# Minibinder variants against Escherichia coli SgcB

The target was the putative phosphotransferase enzyme IIB component SgcB from Escherichia coli.

Target sequence: MKKILVACGTGMSTSTMIAHKLQEFLTEQGISATTAQCCLNEIPLNCNGMDLIVTSMRTNSDYGIPTLNGAALLTGINDDALKQQIKALLTQ

Starting minibinder: SREEEEDEELIEFARRALKDMERMSTTSDEWYEKFLLLSFFWREFKKRAKKQGGEASEKLREYFREARRAVAKYSGAFKAFVKRQEEKANQ

Backbone model:
């Protein structure tokens, strides 16, 4: 079971929608995963033990865990490339 | 029907998000996140519109017109926001 941390800058709505699109894709690919959510500034406190971090916007920090900008999951612009990166990272 | 009631509730939530953006600075993270939600709802509602006709499609068409105007109005600000974030990440 893979663990993914989804982080956004405000509220729960954006991270919830990113997590929804993530689960939709991962279910289609047969990848078992759970998601947790936090604010962007809380990533250092919440990232331990996660296999992947997906954010609502580009971040400047290295958390020691693969980190991707998940905005494309919501916009649909270049989301195929993002989905393939996610799959590659979670199936290693 | 229950699907029509669920669609109307979701459309109302999406239209409220559009209204909220009018009160926000286009340089704020909150505005940026609402723009992502606009994109998400635009895409999800297009799927639903392909499966439906009648009154539900008319309400979705109204949302689409509002959303299209919002995208046109804000596309420059969104690009500027993304560029600023990329510049900060490279420093």
């Amino acid at each position: 079971m893979k663990k993914i941390l989804v982080a956004c800058g405000t509220g729960m709505s954006t991270s919830t929608m990113i997590a929804h699109k993530l689960q939709e894709f991962l279910t289609e690919q047969g990848i078992s995963a759970t998601t947790a959510q936090c604010c962007l500034n809380e990533i250092p406190l919440n990232c331990n033990g996660m296999d992947l971090i997906v954010t609502s916007m580009r971040t400047n920090s290295d958390y020691g865990i693969p980190t991707l900008n998940g905005a494309a999951l919501l916009t649909g612009i270049n989301d195929d490339a993002l989905k393939q990166q996610i799959k590659a990272l979670l199936t290693q | 029907s229950r699907e029509e009631e669920e669609d109307e509730e979701l459309i109302e939530f999406a239209r409220r998000a559009l209204k909220d953006m009018e009160r926000m600075s286009t340089t704020s993270d909150e505005w940026y996140e609402k723009f992502l939600l606009l994109s998400f709802f635009w895409r999800e509602f297009k799927k639903r519109a392909k499966k439906q006709g009648g009154e539900a499609s008319e309400k979705l068409r109204e949302y689409f017109r509002e959303a299209r105007r919002a995208v046109a109005k804000y596309s420059g600000a969104f690009k500027a926001f993304v560029k600023r974030q990329e510049e900060k990440a490279n420093q």

Nothing here was measured experimentally; both the structures and the binding effects were predicted by computation.

## 1. K46R

With K46R on binder helix 2, predicted binding was essentially unchanged. Neither lysine nor arginine made a lasting target contact here, and the positive charge was conserved. The starting design remained the best design so far.

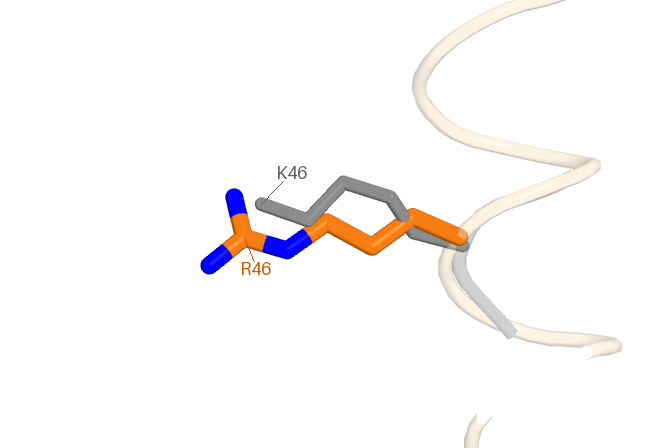
K46R, with the old side chain gray and the new one orange; target residues, blue in close-ups, are too distant to appear here. These views use one predicted model apiece and draw its polar contacts as dashes; the discussion ignores those that don't recur across predictions.

## 2. K19R, E30D, F40Y, K47E

Combining K19R, E30D, F40Y and K47E left predicted binding about the same, and none was kept. On helix 2, binder Asp30 still touched target Thr10, while Tyr40 retained the packing against target Met17, Lys21 and Leu74 but not His20. K47E removed a positive charge near target Lys21 without forming a salt bridge. Binder position 19, on helix 1, stayed outside the interface.

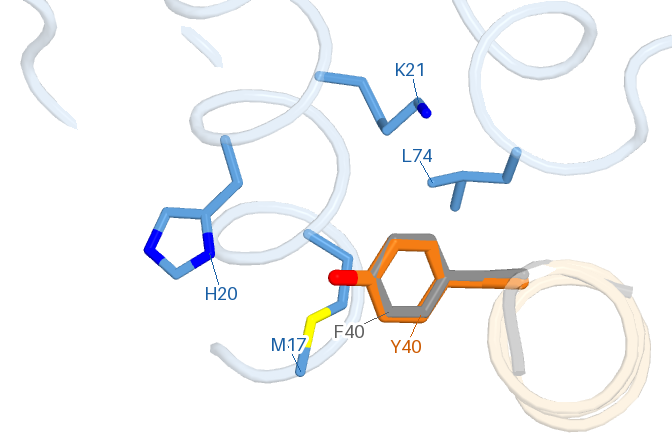
F40Y with target Met17, His20, Lys21 and Leu74.

## 3. D29M, E30Q, E33H, F81V

The mutant carrying D29M, E30Q, E33H and F81V was predicted to destabilize the complex strongly and was dropped. Binder Glu33, on helix 2, had hydrogen-bonded to target Thr14, Ser56 and the Gly9 backbone. Histidine kept the bonds to Gly9 and Ser56 but lost the one to Thr14. A carboxylate probably suited this cluster of hydrogen-bond donors better, although E33H was not tested alone.

Binder Gln30 also let go of target Thr10. Binder Met29 preserved the contact with target Met57, and position 81 had no partner either way.

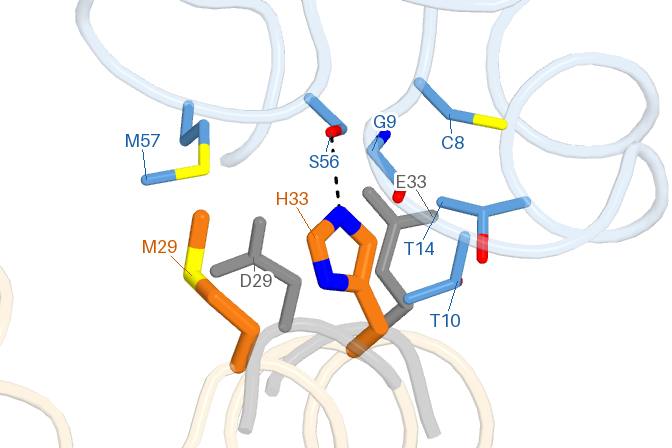
E33H and D29M among target Cys8, Gly9, Thr10, Thr14, Ser56 and Met57.

## 4. F40Y

On its own, F40Y improved predicted binding, making this mutant the best design so far. The ring on helix 2 still lay against target Met17, His20, Lys21 and Leu74, and tyrosine added a hydrogen bond to His20. Nearby, binder Lys47 gained a salt bridge to target Glu24, although binder Glu44 also approached that negative charge.

Adding a polar bond while preserving aromatic packing plausibly helped. That bond was absent in mutant 2, where the same replacement came with others and brought no net gain.

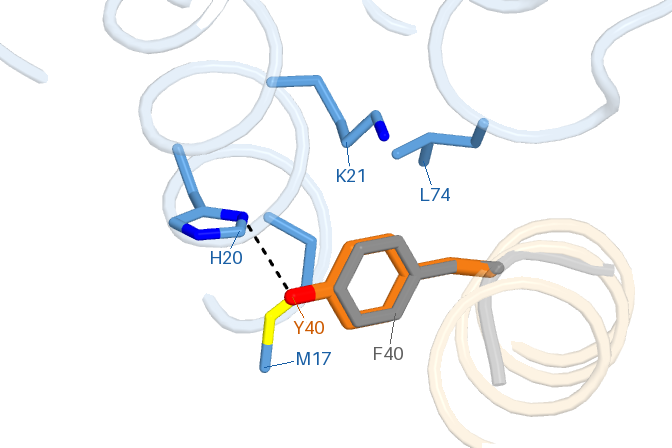
F40Y beside target Met17, His20, Lys21 and Leu74.

## 5. R15K, A17T, K47R, E86D

Predicted binding held steady after R15K, A17T, K47R and E86D, so they were not carried forward. Binder Arg47 kept the salt bridge to target Glu24, and Asp86 on helix 3 kept the one to target Arg58, as expected for replacements that conserve charge. The replaced helix 1 residues did not engage the target. Binder Tyr40 lost its hydrogen bonds to target His20 and Leu74, suggesting that neither was essential.

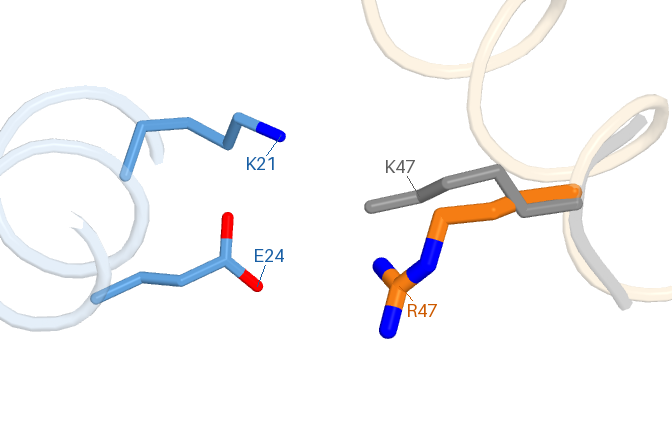
K47R with target Lys21 and Glu24.

## 6. D29E, K47E, Q85K, A89E

Together, D29E, K47E, Q85K and A89E reduced predicted binding and were set aside. Reversing the charge at binder position 47 removed the salt bridge to target Glu24, and binder Arg43 lost its bridge to target Asp79. Binder Glu29 and Lys85 both rested on target Met57, while Glu89 extended from target Arg58 to Thr59 and Asn60.

The lost charge pairs may have outweighed these additions. K47E had been tolerated in mutant 2, when there was no Glu24 bridge to lose.

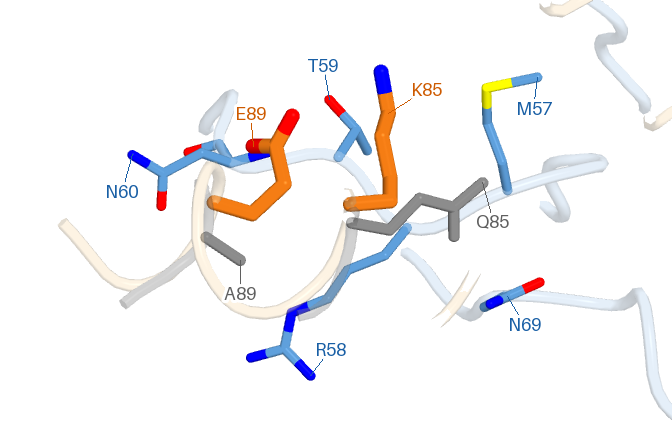
A89E and Q85K with target Met57, Arg58, Thr59, Asn60 and Asn69.

## 7. F13T, Y40I, F41D, E44Y

F13T, Y40I, F41D and E44Y sharply reduced predicted binding, and the mutant was discarded. Where binder Tyr40 had spanned target Met17, His20, Lys21 and Leu74, isoleucine reached only Met17. Binder Asp41 made a backbone hydrogen bond with target Leu74 but gave up phenylalanine's packing on Met17. Binder Tyr44 traded the salt bridge with target Lys21 for contact with His20, and position 13 remained marginal.

Removing aromatic cover and placing a charge near the hydrophobic methionine was a likely cause, though the effects could not be separated.

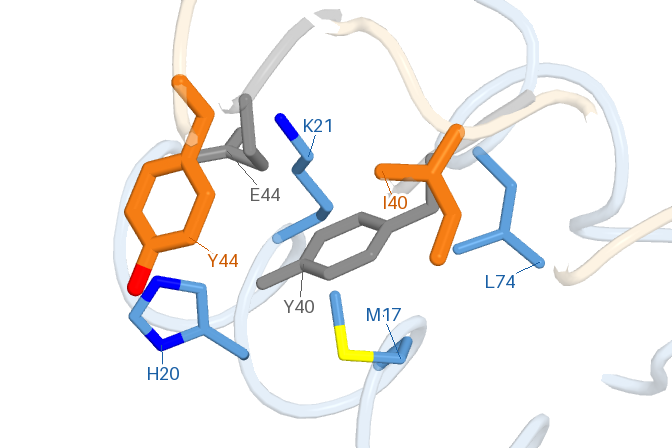
Y40I and E44Y with target Met17, His20, Lys21 and Leu74.

## 8. W42Y, A49V, E86D, A89L

The combination of W42Y, A49V, E86D and A89L was predicted to stabilize the complex and became the best design so far. Near the end of helix 3, binder Ala89 had touched only target Arg58. The larger leucine also packed against target Asn60 and hydrogen-bonded to it through its backbone. Binder Asp86 maintained the salt bridge to Arg58, and binder Asn90 gained a hydrogen bond to the same arginine.

A closer fit to this target loop may have contributed. Binder positions 42 and 49 had no persistent target contacts, but an effect through helix 2 could not be excluded.

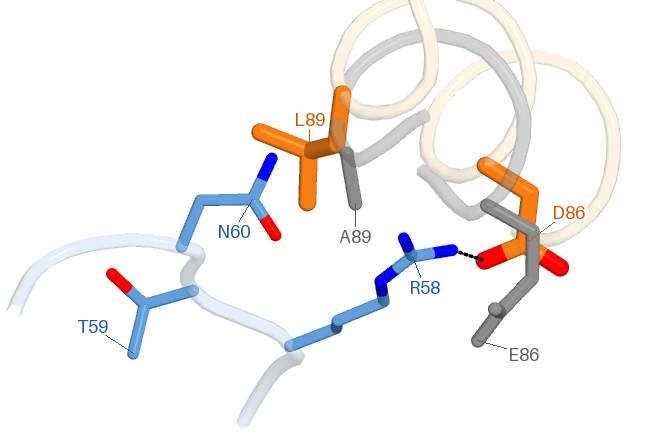
A89L and E86D with target Arg58, Thr59 and Asn60.

## 9. Y32M, S39Y, R43F, L89Q

Introducing Y32M, S39Y, R43F and L89Q greatly reduced predicted binding, so none was retained. The binder could not be placed reliably, leaving only the old contacts to interpret. Binder Arg43 had bonded to the backbones of target Leu73 and Leu74 and paired with Asp79, which a phenylalanine side chain cannot do. Binder Tyr32 had hydrogen-bonded to the target Ser56 backbone, and a tyrosine replacing the small Ser39 might have crowded target Thr75.

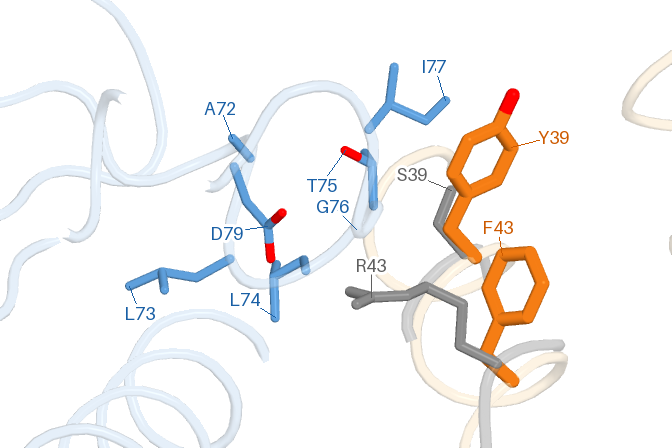
R43F and S39Y with the target stretch from Ala72 to Ile77, plus Asp79.

## 10. Y32R, L36M, L37H, S39Y

Y32R, L36M, L37H and S39Y, all on helix 2, were predicted to destabilize the complex severely and were dropped. No dependable binding arrangement emerged. Previously, binder Leu36 had nestled among target Thr14, Ser56, Ala71 and Leu74, with binder Leu37 against target Ser13, Thr14 and Met17. Changing shape and polarity along this central face probably spoiled the fit.

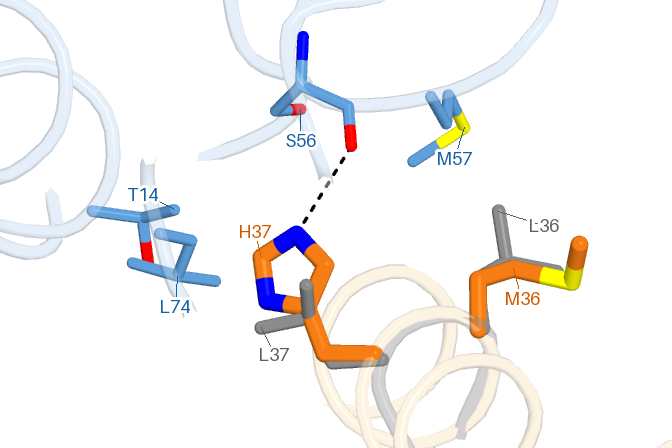
L37H and L36M near target Thr14, Ser56, Met57 and Leu74, with the old binder overlaid on the new pose.

## 11. I11M, S39G, K47R, E55R

I11M, S39G, K47R and E55R made no appreciable difference to predicted binding and were not adopted. Glycine at binder position 39 only grazed target Leu74 and Thr75, suggesting that serine's packing on Thr75 was dispensable. Binder Arg47 no longer stayed near target Lys21, and binder positions 11 and 55 lay off the interface, in helix 1 and a loop.

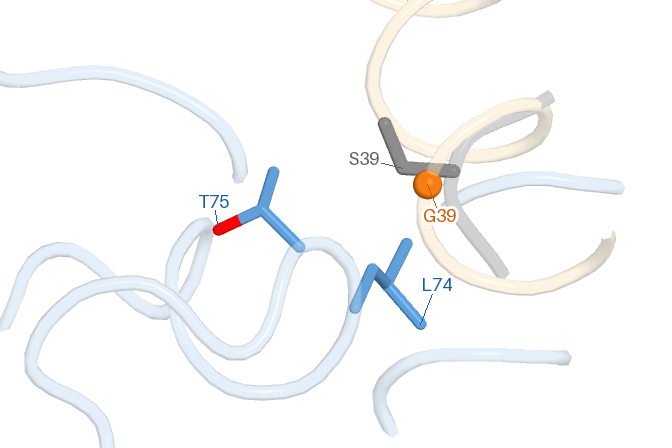
S39G beside target Leu74 and Thr75.

## 12. I11M, S39A, K47R, D86E

With I11M, S39A, K47R and D86E, predicted binding was reduced, leaving mutant 8 as the best design so far. Binder Ala39 still touched target Thr75, and Arg47 paired with target Glu24, but the longer Glu86 lost the salt bridge to target Arg58.

Since I11M and K47R had just been tolerated, that loss was a reasonable suspect. Glutamate had formed this bridge in earlier designs, however, so any preference for aspartate seemed to depend on its surroundings.

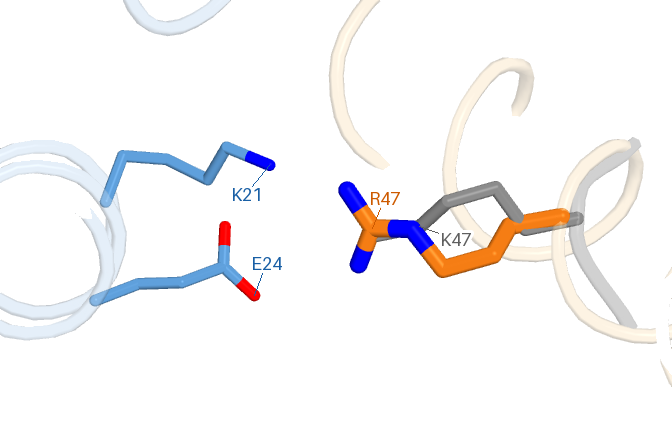
K47R near target Lys21 and Glu24.

## 13. E9R

The single replacement E9R left predicted binding effectively unchanged and was not kept. This helix 1 position did not engage the target with either charge, which probably explained its tolerance.

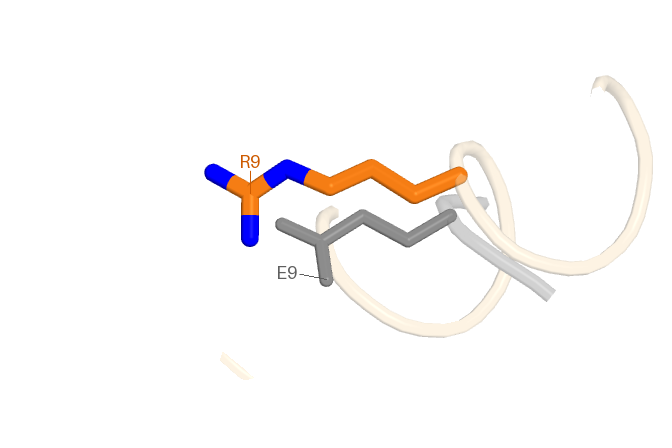
E9R, with no target residue near enough to be drawn.

## 14. E12A, F13M, R16Q, Y63A

After E12A, F13M, R16Q and Y63A, predicted binding was improved, and this mutant became the best design so far. On helix 1, binder Met13 just brushed target Met17. Binder positions 12 and 16, and position 63 on helix 3, had no lasting target contacts before or after. Binder Phe78 gained packing on target Thr75, but that had also appeared in mutants without a benefit. The contacts did not explain this improvement.

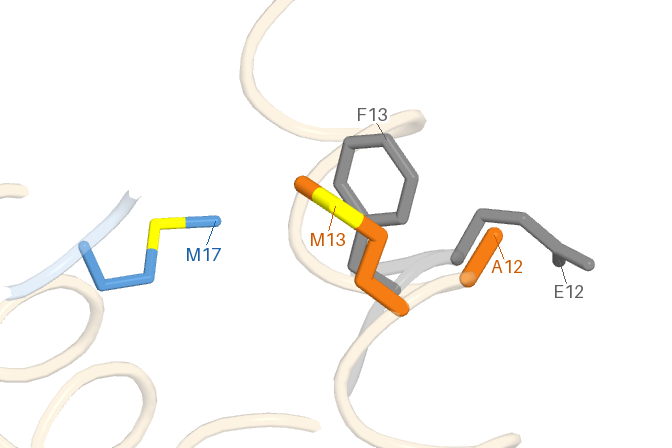
F13M and E12A with target Met17.

## 15. D29W, L36H, S39Q, R43T

The helix 2 replacements D29W, L36H, S39Q and R43T brought a large reduction in predicted binding and were rejected. The binder's position was too uncertain to assign new contacts. Polar histidine was probably a poor substitute for binder Leu36 beside target Ala71 and Leu74, and threonine lacked the reach and charge with which binder Arg43 had engaged target Asp79. Extra bulk at binder positions 29 and 39 could also have interfered.

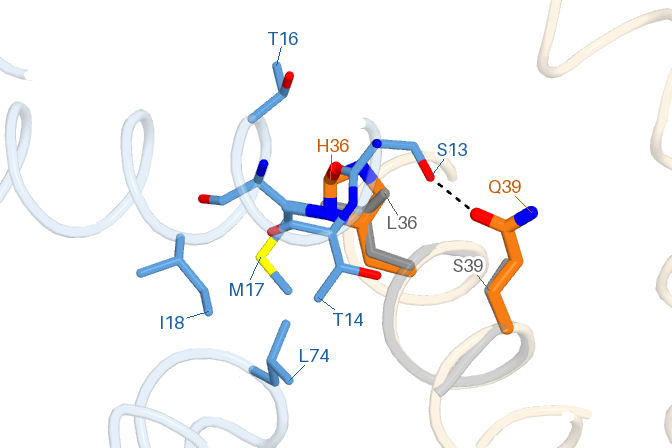
L36H and S39Q near target Ser13, Thr14, Thr16, Met17, Ile18 and Leu74, with the old binder superimposed on the new pose.

## 16. M13F, S25D, Y40F, Y42W

For M13F, S25D, Y40F and Y42W, predicted binding stayed level, so mutant 14 remained the best design so far. Binder Phe40 covered target Met17, Lys21 and Leu74 as tyrosine had, and also touched His20. Tyrosine's hydrogen bond to His20 had already disappeared in mutant 8, perhaps explaining why the hydroxyl was not missed. The other new side chains made no sustained target contact.

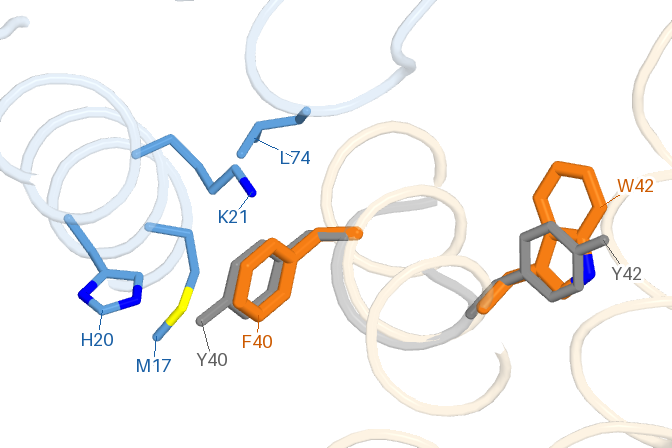
Y40F and Y42W with target Met17, His20, Lys21 and Leu74.

## 17. A17T, F41Y, K47R, L89A

A17T, F41Y, K47R and L89A were predicted neither to stabilize nor to destabilize the complex noticeably, and were not kept. Binder Ala89 retained contact with target Arg58 but lost Asn60, while the other new residues had no regular target partner. Binder Gln85 gained packing and a hydrogen bond with Arg58, possibly compensating. This cautioned against crediting Leu89 alone for the gain in mutant 8.

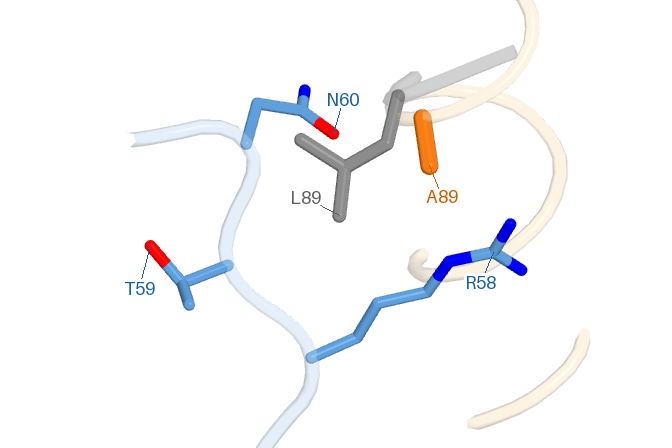
L89A with target Arg58, Thr59 and Asn60.

## The final design and what the predictions favored

Mutant 14 was the best overall, with predicted binding greatly improved over the start. It carried E12A, F13M, R16Q, F40Y, W42Y, A49V, Y63A, E86D and A89L, and its interface was modelled with confidence.

Final sequence: SREEEEDEELIAMARQALKDMERMSTTSDEWYEKFLLLSYFYREFKKRVKKQGGEASEKLREAFREARRAVAKYSGAFKAFVKRQDEKLNQ

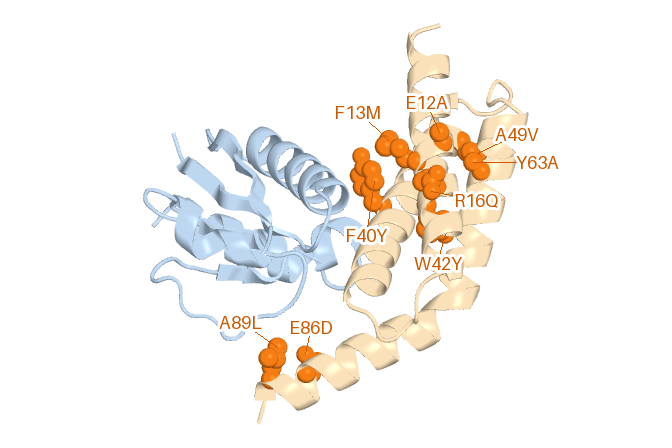
The final complex, with the target pale blue, the binder pale orange and side chains that differ from the start as orange spheres.

Binder helix 2 carried most of the interface. The predictions favored a carboxylate at position 33 for target Gly9, Thr14 and Ser56, tyrosine at 32 beside target Ser56 and Met57, and leucines at 36 and 37 for central packing. They also favored an aromatic ring at 40 over target Met17, Lys21 and Leu74, and arginine at 43 for the target's Leu73 and Leu74 backbones and Asp79. On helix 3, they favored an acid at 86 placed to pair with target Arg58, with either leucine or alanine at 89.

Most of these preferences were inferred from combined replacements. With that limit, the predictions favored keeping binder position 39 small, and avoiding polar substitutes for the central leucines, loss of the ring at 40, or removal of the charged hydrogen-bonding groups at 33 and 43.